Scientist: The target is a MazG nucleotide pyrophosphohydrolase domain-containing protein from Paenibacillus. Its site spans helices and loops, mixing many acidic side chains with aromatic and aliphatic ones.

The target sequence is: MVQMTSKRAADLLDQWIVFLDMDNPKAWDRDEYPYIKESLSVVRSVVKLLRGKNAGNAPSKKELAELLNEFIEEIALDDEQEWEKENRAFVQEVHEAAKFAVKFMR

The starting minibinder, 93 residues long, is: MDLHKAIRVVAFRLRRAERHGLAPDPELVERLISLLERLPEEEIIEWGEENEERWRRKAEAPGGSLVARIMLYVYLRVRGEPASIREALTRRR

Structure prediction before any mutation:
Amino acid sequence: MVQMTSKRAADLLDQWIVFLDMDNPKAWDRDEYPYIKESLSVVRSVVKLLRGKNAGNAPSKKELAELLNEFIEEIALDDEQEWEKENRAFVQEVHEAAKFAVKFMR
Amino acid sequence: MDLHKAIRVVAFRLRRAERHGLAPDPELVERLISLLERLPEEEIIEWGEENEERWRRKAEAPGGSLVARIMLYVYLRVRGEPASIREALTRRR
Repeated sequence: MVQMTSKRAADLLDQWIVFLDMDNPKAWDRDEYPYIKESLSVVRSVVKLLRGKNAGNAPSKKELAELLNEFIEEIALDDEQEWEKENRAFVQEVHEAAKFAVKFMR
Repeated sequence: MDLHKAIRVVAFRLRRAERHGLAPDPELVERLISLLERLPEEEIIEWGEENEERWRRKAEAPGGSLVARIMLYVYLRVRGEPASIREALTRRR
């Protein structure tokens, strides 16, 4: 298992945004995208912090950690068996990245 | 949008509503069931065999996961056993 670092976690979370099309409104039904867009803002703020950048008007680190934990549970990132078999290894890596990020922000 | 992505977003919306103490949207519940039923039966069976105990635990926990109940319901119906049990409980026997 490759050791998790802030750079690796940021890279995995960026890959996850693309994997889920979180930044592609045309990939979602118009009435569904607003729910995804809220979570995108959280993940992007987390990525910025992991990379040592200013998150701007983002919530505090404590609030971001709470919001990220909520999203992890809501999208079932913590339950790789609910994902397609071919994607489970990637989901496991992203889950480890997200857990690292929560600890990083506490 | 592919079928698994659609299932994930509907489940996400139901879980979020539940976390915020909101009543589930009946149309969204029906949409999740409909989407799950479009999966190949062998996929539903395999997935359910991996997850039945986890879904039961989540459904029975305090606060009870609605998504877990829906997943379990679809799996048990495709497996065939709960239809006869449900029919007995609902007077159709």

How do they meet?

Colleague: Mainly through the binder's first and third helices. All structures and binding effects here are computed rather than measured, with each outcome reflecting how a structure prediction model scores the interface. Each design is compared with the parent sequence, the best binder so far.

Scientist: What does E50F/R54M do in helix 3?

Colleague: It ranks lower. In the parent sequence, binder Glu50 pairs with target Arg88, while binder Arg54 pairs with target Asp79 and hydrogen-bonds to Gln81. Hydrophobic replacements cannot form those salt bridges, a plausible cost, though the design has no reliable pose to inspect.

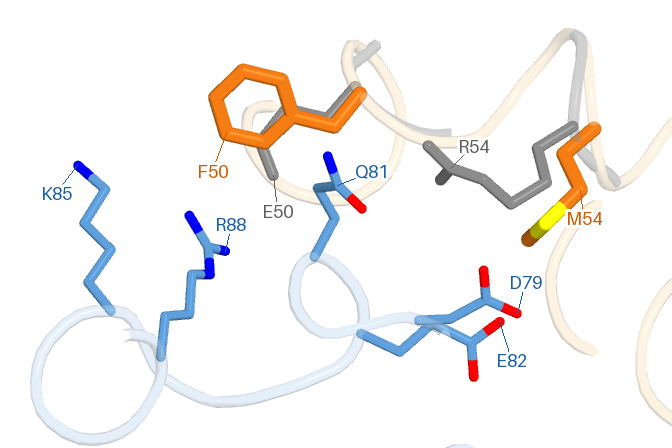
E50F/R54M, with old side chains in gray, new ones in orange, and target residues including Asp79, Gln81 and Arg88 in blue. Here and below, any dashes link polar atoms that lie close in one sampled model; the text follows the consensus of the predictions, so the two can differ.

Scientist: And R16L/R54I, in helices 1 and 3?

Colleague: It underperforms in silico. Binder Arg16 normally bridges target Glu38 and Glu74, so both substitutions remove positive charges facing acids. That may explain the result, but the new contacts are uncertain.

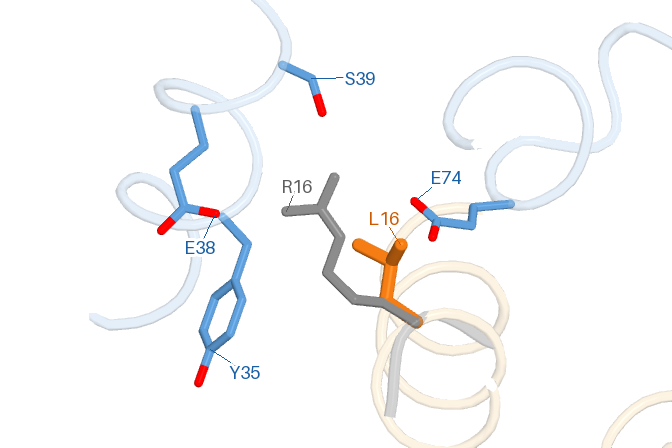
R16L laid onto the parent sequence's pose, near target Glu38 and Glu74.

Scientist: How about R16K/R19A/W47Y?

Colleague: It is inferior by the score, with no dependable placement. Lysine keeps the charge at position 16, but alanine cannot reproduce binder Arg19's salt bridges to target Glu73 and Glu74. Binder Trp47, which contacts target Gln81 and Glu82, also changes, so no single substitution can be blamed.

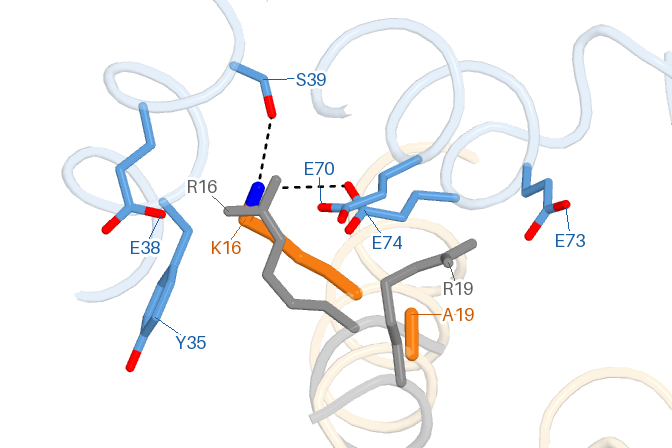
R16K/R19A beside target Glu38, Glu70, Glu73 and Glu74.

Scientist: What happens with K5R/R15E/Y73R?

Colleague: It ranks far lower, and its pose is unresolved. Binder Lys5 pairs with target Asp21, and arginine preserves that charge; binder Tyr73, in helix 4, has no consistent contact. Binder Arg15 hydrogen-bonds to the target's Glu74 backbone and pairs with its Glu82, so I suspect a glutamate there is repelled.

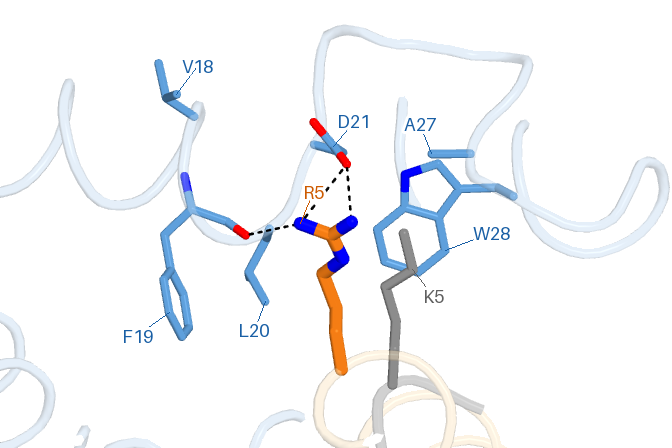
K5R near target Leu20, Asp21 and Trp28.

Scientist: What about H4K/R8V/R13N, all in helix 1?

Colleague: It underperforms heavily in silico. Originally, binder His4 rests against target Glu84, binder Arg8 engages target Trp83 and Glu84, and binder Arg13 engages target Glu32 and Tyr35. Each arginine combines aromatic packing with a salt bridge, which shorter, neutral valine and asparagine may fail to replace. No trustworthy pose confirms this.

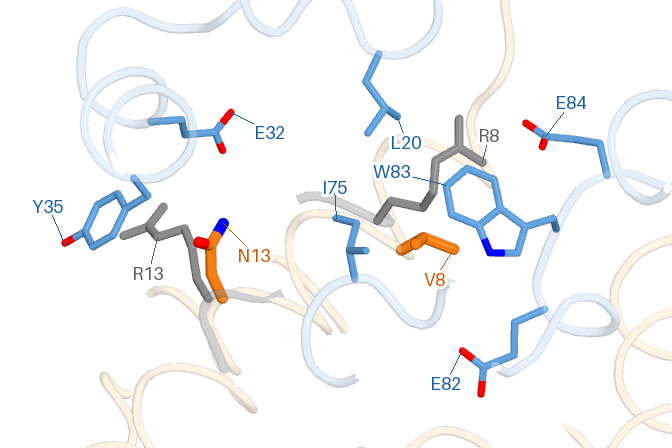
R8V/R13N laid onto the parent sequence's pose, with target Glu32, Tyr35, Trp83 and Glu84.

Scientist: And H4M/F12H/R16E, along the same helix?

Colleague: It is far inferior by the score and cannot be placed with confidence. Binder Phe12 sits against target Tyr35, Phe71, Glu74 and Ile75, a largely hydrophobic patch that polar histidine may suit poorly. Glutamate at binder position 16 would also face two acids. Neither effect is separable from the change at position 4.

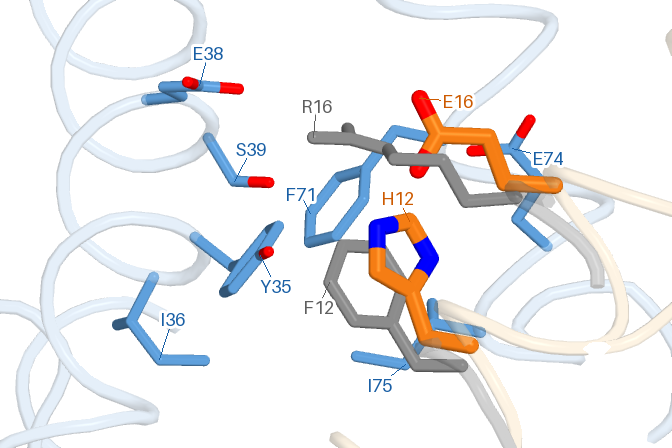
F12H/R16E among target Tyr35, Glu38, Phe71, Glu74 and Ile75.

Scientist: How does R8T/R54Q fare?

Colleague: It ranks lower. Both replacements are polar, but they lack arginine's reach and its salt bridges to target Glu84 and Asp79, respectively. With the new arrangement uncertain, either or both could matter.

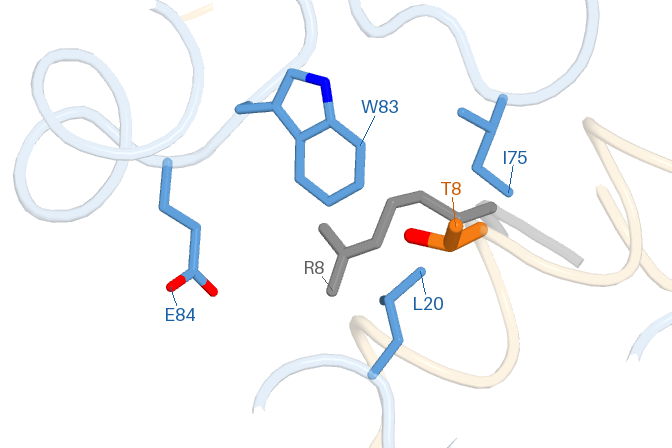
R8T near target Trp83 and Glu84.

Scientist: What comes of F12M/W47R?

Colleague: It outperforms the parent sequence in silico, and both substitutions carry forward. Binder Met12 keeps phenylalanine's partners and adds target Ile36, perhaps because a flexible hydrophobic chain adapts to the patch. Binder Arg47 gives up tryptophan's hydrogen bond to the target's Gln81 backbone and only grazes its Glu82, though a positive charge may suit those acidic surroundings. The credit belongs to the pair.

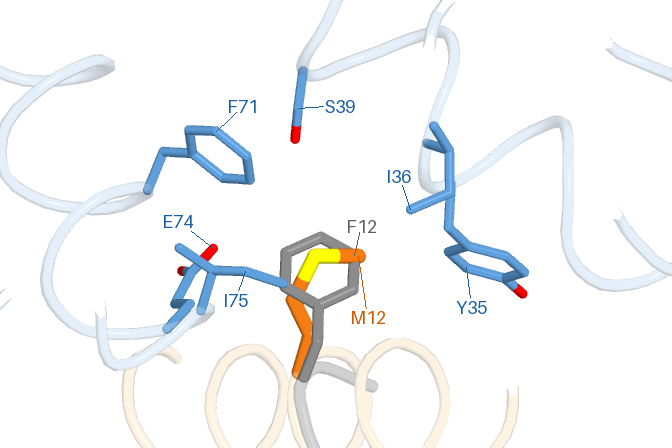
F12M among target Tyr35, Ile36, Phe71 and Ile75.

Scientist: What does H4R do on that background?

Colleague: It ranks about level and is not kept. Binder Arg4 rests against target Glu84, which histidine only brushes, and binder Arg47 gains a salt bridge to target Glu82. These extra contacts bring no clear predicted benefit.

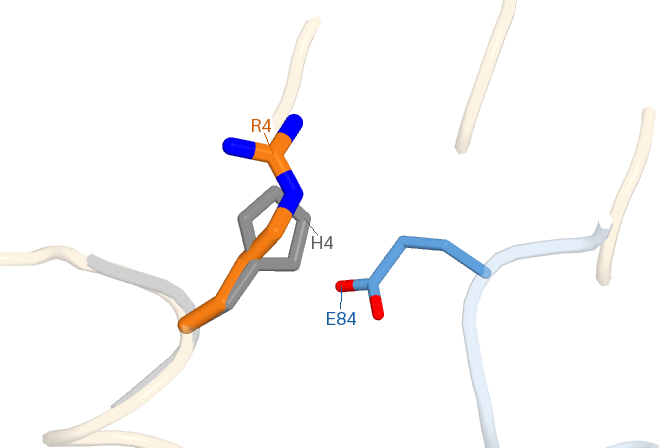
H4R beside target Glu84.

Scientist: And R13W/R15Y?

Colleague: It ranks much lower, without a credible pose. Bulky, neutral rings replace the helix 1 arginines that pair with target Glu32 and Glu82. Lost charge, crowding or loss of the hydrogen bond to the target's Glu74 backbone could each contribute.

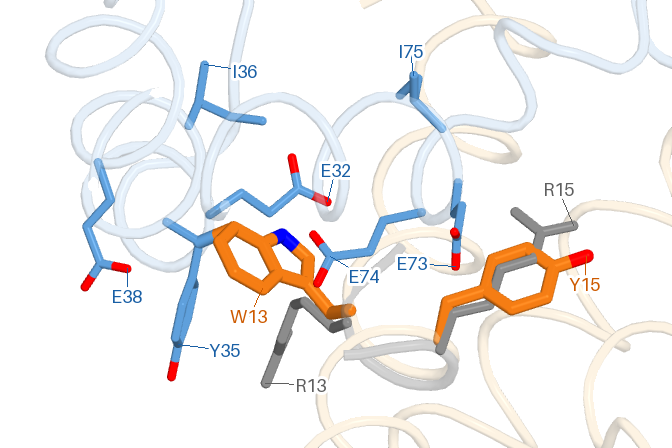
R13W/R15Y near target Glu32, Tyr35 and Glu74.

Scientist: What about R8H alone?

Colleague: It is superior by the score and joins the parent sequence. Binder His8 still lies against target Trp83, and a hydrogen bond to target Glu84 replaces the salt bridge. A compact polar ring apparently serves both partners without needing arginine's charge. Elsewhere, binder Lys5 gains contact with target Leu20, while binder Val9 and Arg54 lose some contacts, so the cause may not be purely local.

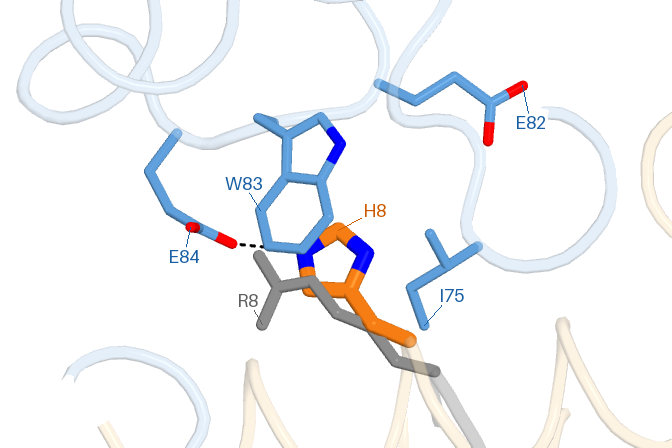
R8H beside target Trp83 and Glu84.

Scientist: How does M12Y/R15G compare?

Colleague: It underperforms by a wide margin in silico, leaving its geometry uncertain. Tyrosine brings a rigid ring and a hydroxyl to methionine's hydrophobic patch. Glycine removes binder Arg15's side chain from target Glu74 and tends to loosen helices. Either could be responsible.

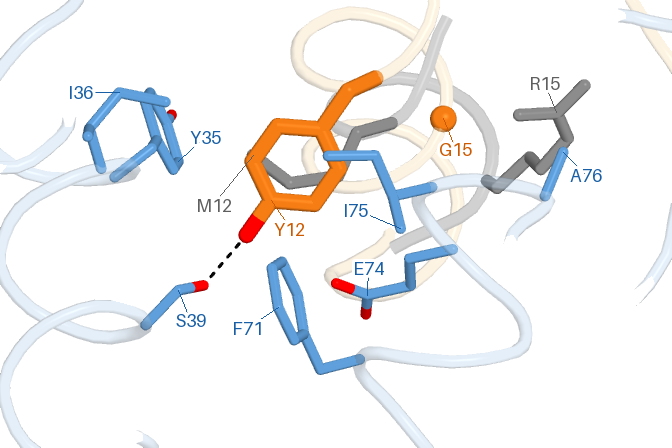
M12Y/R15G among target Tyr35, Phe71, Glu74 and Ile75.

Scientist: And R15P by itself?

Colleague: It is far inferior by the score, and no convincing complex emerges. This isolates binder position 15, but not the mechanism: proline removes the arginine that contacts target Glu74, and it may also distort helix 1 because it lacks a backbone amide hydrogen.

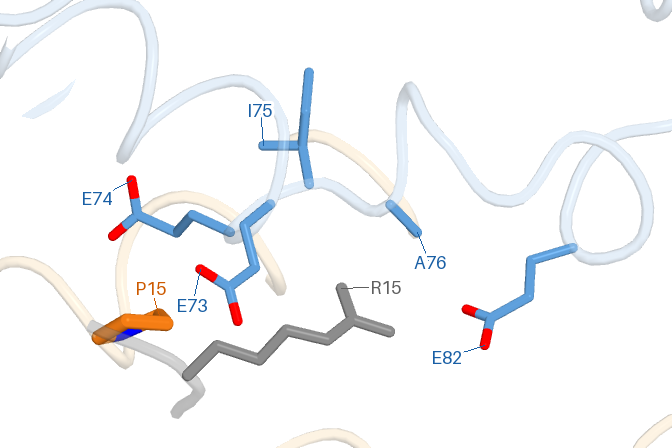
R15P near target Glu74 and Glu82.

Scientist: What does H4R do now that binder His8 is present?

Colleague: It roughly ties by the score, so the parent sequence stands. Histidine and arginine both lean on target Glu84, and arginine forms no salt bridge there, which may be why its charge adds little.

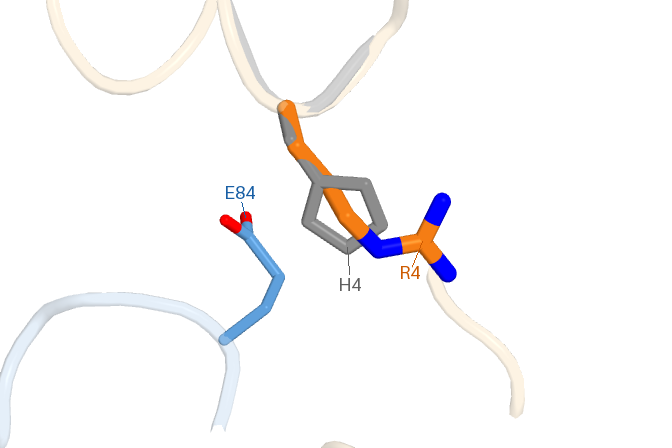
H4R next to target Glu84.

Scientist: What about M71K, in helix 4?

Colleague: It ranks about the same and is not adopted. Binder Lys71 forms a salt bridge with target Glu82, which methionine hardly reaches. Binder Arg54 and Trp55 also engage that glutamate, and binder Arg47 pairs with target Glu84. However, binder Arg15 loses its bridge to target Glu82, so the changes may offset one another.

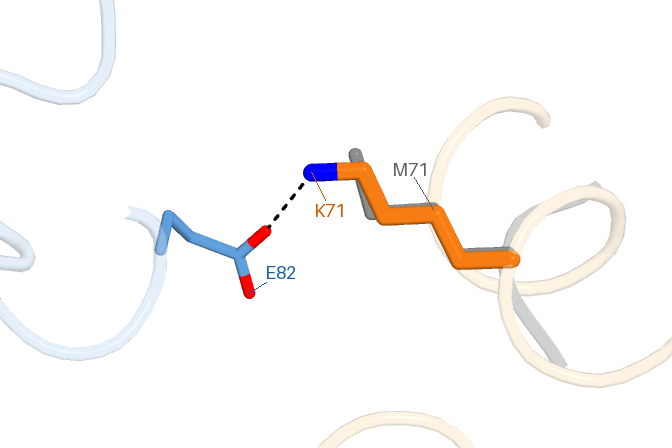
M71K beside target Glu82.

Scientist: And H20R/M71K/I85P?

Colleague: It ranks higher, and all three substitutions carry forward. In helix 1, binder Arg20 pairs with target Glu38, where histidine has no lasting contact. Binder Lys71 again pairs with target Glu82, while binder loop position 85 makes no stable contact before or after. Since M71K alone is neutral, the new bridge to target Glu38 is a tempting explanation, but loop stiffening by proline or a combined effect is also possible.

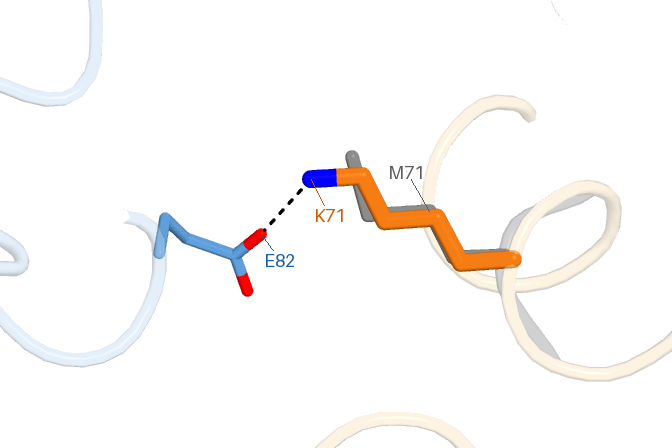
M71K with target Glu82.

Scientist: What happens with M12S/R13K/K58H?

Colleague: It is inferior by the score. Binder Ser12 hydrogen-bonds to target Tyr35 and the Glu74 backbone but loses methionine's contact with target Phe71. Binder Lys13 stays against target Tyr35 and adds a hydrogen bond to the target's Asp31 backbone. Binder His58 only skims target Asp79, where lysine forms a salt bridge, and binder Arg20's bridge disappears too. The new hydrogen bonds seemingly fail to repay the lost packing and charge pairing.

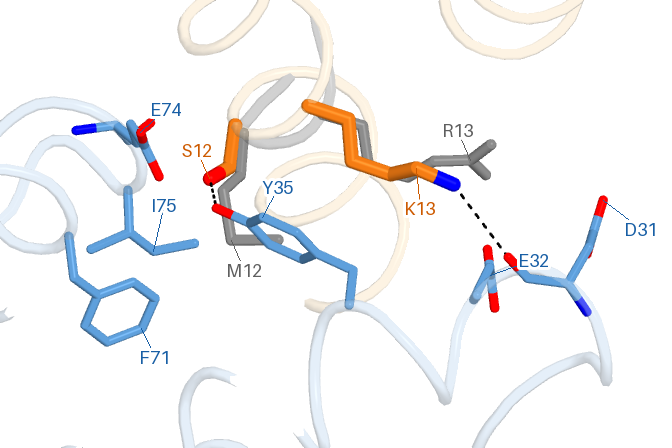
M12S/R13K among target Asp31, Tyr35, Phe71 and Glu74.

Scientist: Which design is best overall?

Colleague: The one carrying R8H/F12M/H20R/W47R/M71K/I85P. It ranks far higher than the start, and its interface is confidently predicted.

Its sequence is: MDLHKAIHVVAMRLRRAERRGLAPDPELVERLISLLERLPEEEIIERGEENEERWRRKAEAPGGSLVARIKLYVYLRVRGEPASPREALTRRR

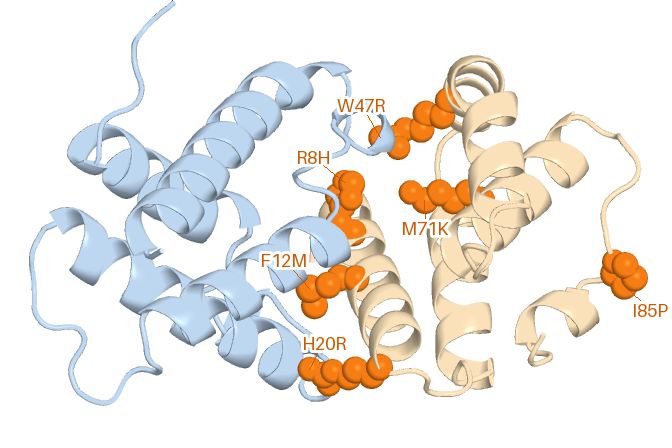
The whole final complex, with the target in pale blue, the binder in pale orange and side chains that differ from the start as orange spheres.

Scientist: So what does this target want from a binder?

Colleague: The predictions favor a hydrophobic center surrounded by positive charge. On helix 1, that means a flexible nonpolar side chain such as binder Met12 against target Tyr35, Phe71 and Ile75. Histidine is favored at binder position 8, where it meets target Trp83 and hydrogen-bonds to Glu84. Binder arginines at 15, 16, 19 and 20 engage the acidic surface formed by target Glu38, Glu70 and Glu74.

From helices 3 and 4, binder Arg47, Arg54, Lys58 and Lys71 meet target Asp79, Glu82 and Glu84. Charge matching is local, since binder Glu46 and Glu50 pair with target Lys85 and Arg88. Binder position 4 accepts histidine or arginine about equally.

The predictions argue against proline at binder position 15. They also disfavor designs with acids at 15 or 16, neutral replacements at 54, or histidine, tyrosine or serine at 12, though those warnings are less certain because each substitution comes alongside others.